The target was an RNase A-like domain-containing protein from Pantoea.

Target sequence: MAPLWRLQATRTVRVAAVRSGRINLAVHEALAGSTGGHTLERHIGKTAEELVARLERRPSLYATSSFRTVNEAEQLISRVIRDNSHQIEMWVKHLPPGMNAKMELERIFATQTGIMIRRGSPDVIRCYRVRLVLRFEQWHGKLYFILTAFPKA

Starting binder sequence: QLELIIFSFTFPNGDQARLIIEIDDNGRIRIRLRFNSPDFAFTRRDAIRFFYRFFFPNNPDSSVFISFSSFDDDFDDDFDDDDDFRRR

Nothing was measured in a laboratory: every structure and every effect on binding was a computed prediction.

The first design changed the binder's L to F at position 4 and F to W at position 11, both in its first strand. L4 had shared a backbone hydrogen bond with target E106, and F11 had rested on target M99. This variant was predicted to be a weaker binder than the starting design, which remained the current lead. It could not be placed reliably on the target, so no contacts explained the loss.

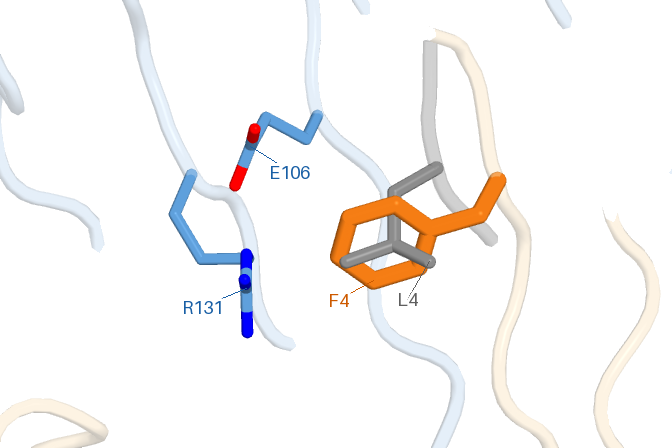
L to F at position 4 near target E106 and R131, with the old side chain gray, the new one orange and target residues blue. These views use one predicted model apiece and draw its polar contacts as dashes; the text follows the consensus of the predictions, so the two can differ.

The next design combined L to Y at position 2, E to A at position 3 and P to I at position 57. L2 had grazed target I108 and R129, E3 had lain against target R107, and P57, in the helix, had touched target M90. Predicted affinity improved, and this became the current lead. Y2 settled against target E106 and I108, while A3 made little contact and I57 none that lasted. The aromatic ring may have covered the target's strand better, though its effect was not isolated.

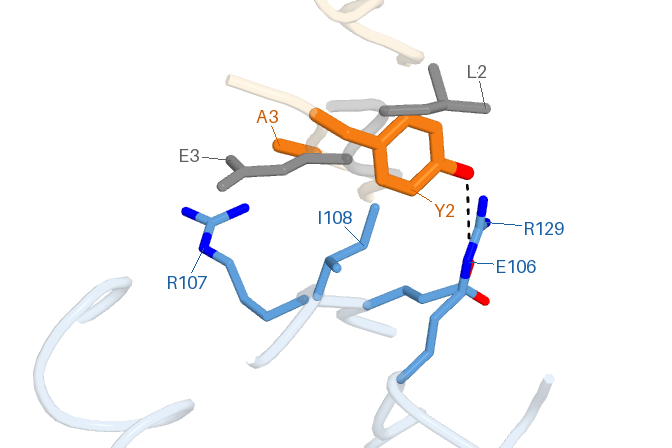
L to Y at position 2 and E to A at position 3, with target E106, R107, I108 and R129.

F to L at position 9 came with S to G at position 69. F9, in the first strand, had leaned on target L95 and M99, whereas S69, in the fourth, had no stable partner. Predicted binding went up, and both mutations were kept. L9 only brushed the target, but the binder shifted and its F50 reached target L95. A smaller hydrophobic side chain perhaps let the surfaces fit together differently.

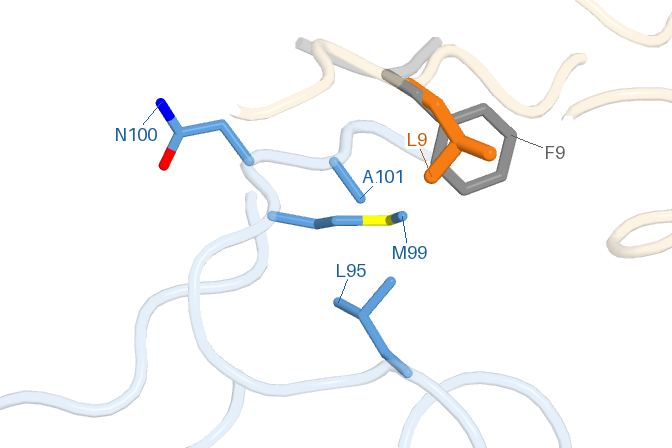
F to L at position 9, with target L95, M99, N100 and A101.

T to E at position 10 was paired with F to D at position 85. T10 had bonded to target N100 backbone to backbone, and F85, in the binder's tail, had no lasting contact in the current lead. Here the mutations kept computed binding steady and were not retained. The binder moved, but E10 preserved the backbone bond and D85 stayed free, so probably neither side chain added much.

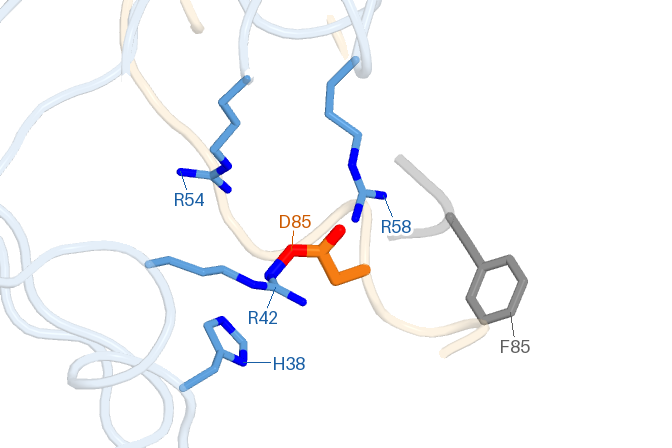
F to D at position 85, with the old binder overlaid on the new pose, near target H38, R42, R54 and R58.

Another design joined L to F at position 4 with T to I at position 10, where the backbone had paired with target E106 and N100, respectively. This variant was predicted to be a much weaker binder than the current lead. Both backbone bonds survived, F4 also reached target R131, and I10 lay against target N100. The added contacts did not explain the loss.

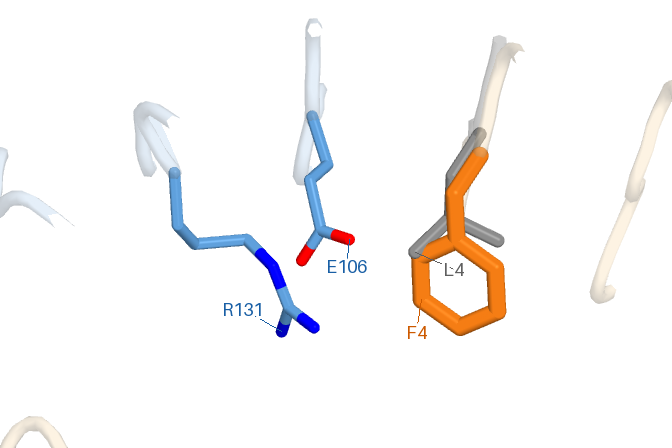
L to F at position 4, with target E106 and R131.

L to I at position 4, I to D at position 6 and D to H at position 82 followed. L4 and I6 had paired with target E106 and E104, and D82 had met target H38 and L147. Predicted affinity declined sharply, and the model found no reliable arrangement for the complex. An aspartate facing the target's acidic E104 could have been repelled, although any of the mutations might have contributed.

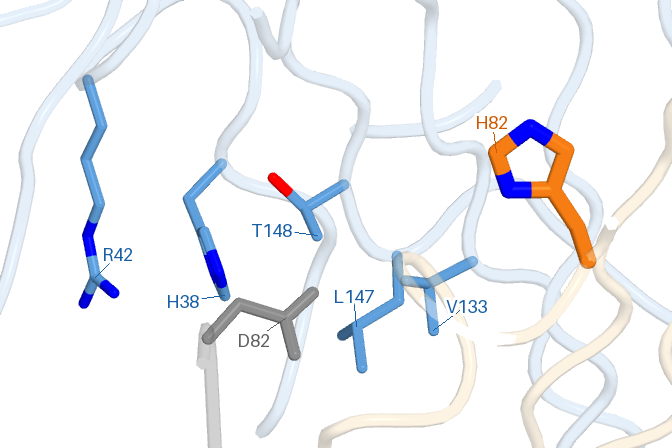
D to H at position 82, with the variant overlaid on the earlier pose, near target H38, R42 and L147.

I to L at position 6 was tried with F to A at position 11. I6 had lain along target E104, and F11 against target M99. Modelled binding went down, and the current lead stood. L6 kept the contacts of I6, but A11 scarcely reached the methionine. Trading a ring for a methyl group probably cost hydrophobic contact, though the leucine may also have mattered.

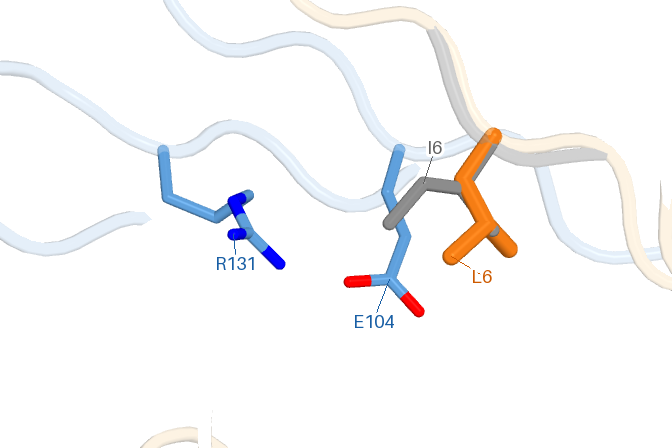
I to L at position 6, with target E104 and R131.

T to E at position 10 returned alongside F to Y at position 79. T10 had held the backbone of target N100, and F79, in the tail, had only skimmed target K152. Here the pair raised predicted binding and was carried forward. Y79 hydrogen-bonded to target E104 and nestled against target R131 and F150, while E10 added a hydrogen bond to N100. In the shifted complex, binder D76 formed salt bridges with target R131 and K152, despite approaching the like-charged E106. Since E10 had appeared earlier without a gain, the tyrosine hydroxyl seemed the likelier cause.

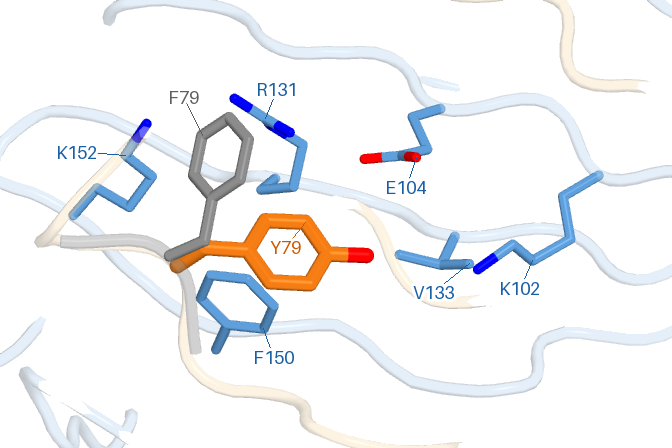
F to Y at position 79, with target E104, R131, F150 and K152.

The next design carried S to D at position 8, F to Y at position 75 and D to E at position 77. S8 had paired with the backbone of target K102, F75 had rested on target Y62, and D77 had grazed target Y62 and A63. The variant was predicted to bind more weakly than the current lead. Those contacts persisted, but D8, now lying against K102, sat close to target E104. Repulsion between the carboxylates was a plausible cause.

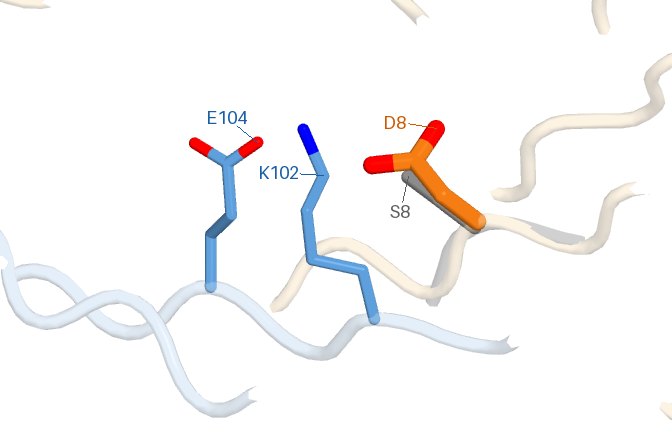
S to D at position 8, with target K102 and E104.

I to V at position 6, P to I at position 12 and D to Q at position 81 came together. I6 had contacted target E104, and P12 had brushed target G98 and M99. D81 had made a hydrogen bond to target H38 and a salt bridge to target R42. Computed affinity fell far below that of the current lead. V6 kept its contacts, but Q81 disengaged, and the binder shifted so that its F50 and F51 left target W91. Losing the charge may have released an anchor for the tail.

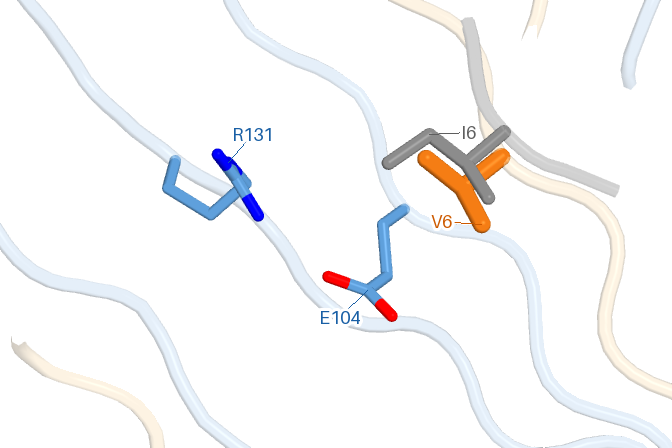
I to V at position 6, with target E104 and R131.

F to I at position 7 was combined with N to S at position 58 and D to E at position 82. F7 had pressed on target W91 and M103, N58 had been free, and D82 had engaged target R58, S60 and L61. Predicted binding dropped. I7 and E82 kept the same partners and S58 bonded to target Q87, but binder E10 lost its added hydrogen bond and Y79 its bond to target E104. Altered side-chain shapes may have disturbed the fit elsewhere.

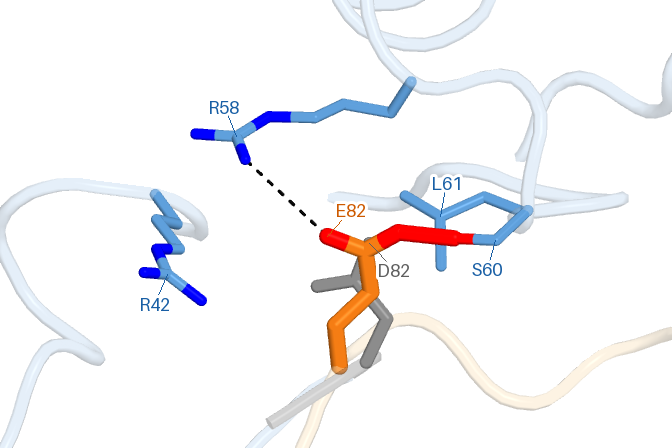
D to E at position 82, with target R42, R58, S60 and L61.

I to L at position 6 was next paired with F to Y at position 50. I6 had flanked target E104, while F50, in the helix, had sat against target W91 and P96. Here the mutations greatly lowered expected binding. L6 held its place, but Y50 left W91 to lie against target H94, L95 and P96, and binder L9 also lost the tryptophan. A hydroxyl may have suited this largely hydrophobic patch poorly, though its effect could not be separated from the leucine's.

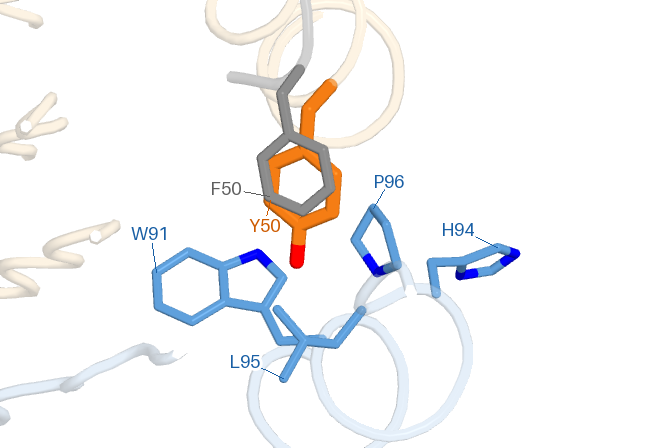
F to Y at position 50, with target W91, H94, L95 and P96.

A further design changed A to Q at position 3, D to R at position 82 and F to D at position 85. A3 had touched target R107, D82 had formed a salt bridge with target R58, and F85 now lay on target N100, A101 and K102. This variant was modelled as a weaker binder than the current lead. The complex rearranged, with Q3 making only faint contact and R82 and D85 detached. The reversed charge at position 82 probably clashed with the target's arginine.

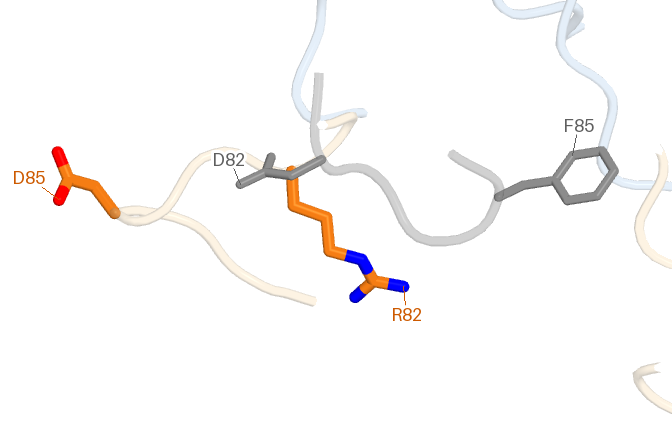
D to R at position 82 and F to D at position 85, with the old binder overlaid on the new pose and no target residue near enough to draw.

F to L at position 11 accompanied D to Q at position 78. F11 had covered target M99, and D78 had touched target M116 while forming a salt bridge with target R118. Predicted affinity declined from the current lead. L11 still met the methionine, but Q78 turned to the backbone of target Y62 and A63, and binder Y79 lost target E104. The salt bridge had perhaps helped to position the neighboring tyrosine.

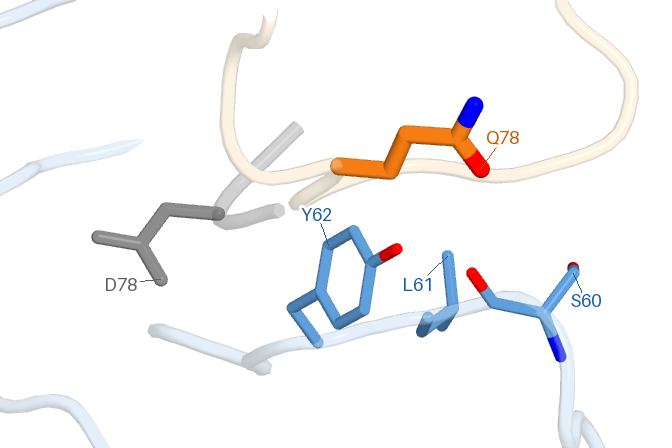
D to Q at position 78, with the old binder overlaid on the new pose, near target S60, L61 and Y62.

A to Q at position 3 was then tried with R to K at position 53. A3 had rested on target R107, and R53, in the helix, had no regular partner. Computed binding stayed put, and the current lead was kept. Q3 only grazed the target and K53 remained free. This suggested that the earlier loss involving Q3 had arisen in the tail.

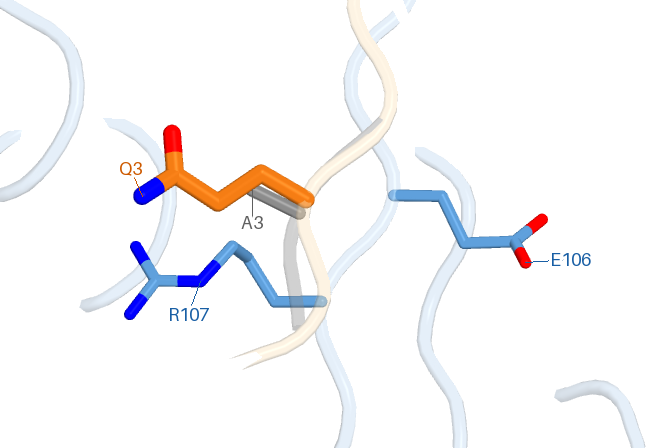
A to Q at position 3, with target E106 and R107.

I to L at position 6 was joined by D to N at position 81. I6 had paired with target E104, and D81 had engaged target H38, R42 and T148. Here the mutations lowered predicted binding steeply. L6 retained its contacts, whereas N81 moved to target Y62 and binder D82 took up R42, giving up its hydrogen bond to target S60. Both neutral amides at position 81 had now left the site, implying a need for the charge, although each came with a mutation at position 6.

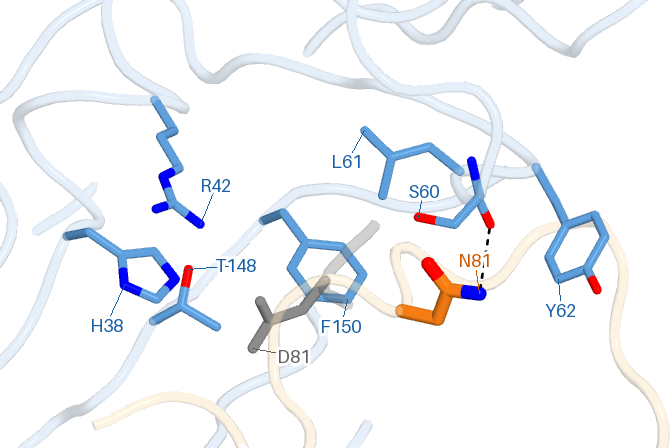
D to N at position 81, with target H38, R42, Y62 and T148.

Another design made L to S at position 9, F to L at position 51 and D to W at position 82. L9 and F51 had both touched target W91, and D82 had bonded to target R58 and S60. The variant was predicted to be a far weaker binder than the current lead. Binder positions 9, 50 and 51 all lost W91, and W82 moved to target K102 and E104 as the complex shifted. The hydrophobic cluster and the charged tail probably both suffered.

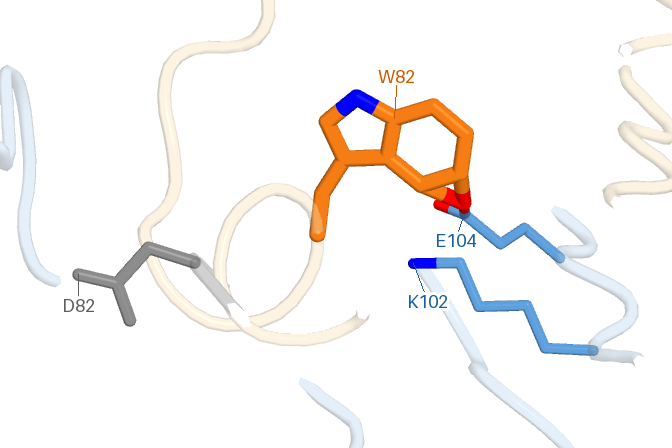
D to W at position 82, with the old binder overlaid on the new pose, near target K102 and E104.

R to N at position 53 was combined with F to D at position 85. R53 had made no lasting contact, while F85 had lain on target N100, A101 and K102. Predicted affinity improved on the current lead, and both mutations were kept. Neither new residue held the target, and binder E10 lost its added hydrogen bond, so the contacts did not account for the gain.

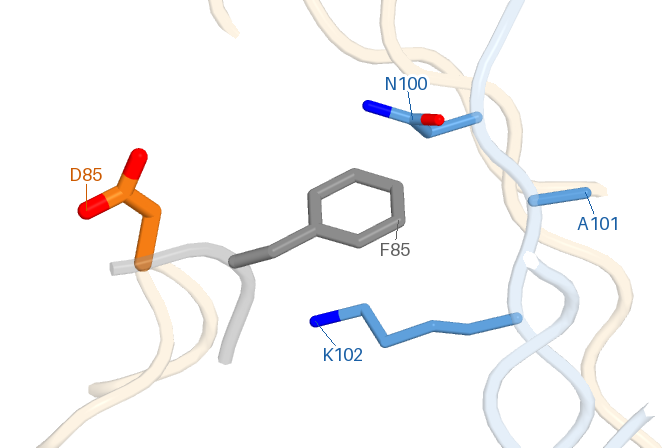
F to D at position 85, with target N100, A101 and K102.

That design was the best overall, with a confidently modelled interface and far stronger predicted binding than the start. It carried Y2, A3, L9, E10, N53, I57, G69, Y79 and D85 as its new residues.

Final binder sequence: QYALIIFSLEFPNGDQARLIIEIDDNGRIRIRLRFNSPDFAFTRRDAIRFFYNFFFINNPDSSVFISFGSFDDDFDDDYDDDDDDRRR

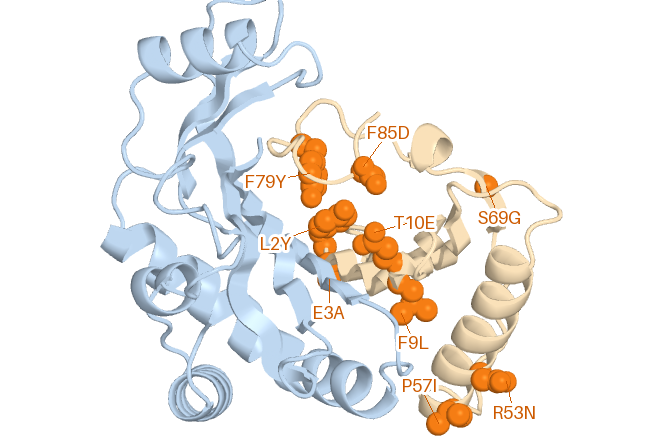
The whole final complex, with the target pale blue, the binder pale orange and side chains that differ from the start as orange spheres.

The predictions favored a binder strand whose positions 4, 6, 8 and 10 paired with the backbone of target E106, E104, K102 and N100. Leucine at 4, isoleucine at 6 and serine at 8 fared best, flanked by tyrosine at 2 against target I108 and phenylalanine at 11 against target M99. They also favored hydrophobic side chains around target W91, supplied by binder F7, L9, F50, F51 and F54. In the tail, they favored tyrosine at 79 to bond with target E104, and aspartates facing the target's basic residues: 76 to R131 and K152, 78 to R118, 80 to R54, 81 to R42 and 82 to R58.

Because mutations always came in groups, individual preferences remained inferences. Within that limit, the predictions argued against acids at binder positions 6 or 8 beside target E104, polar groups at 9 or 50, and replacing the aspartates at 78, 81 or 82. Even conservative replacements at 4, 6 and 11 appeared only in designs predicted to bind more weakly.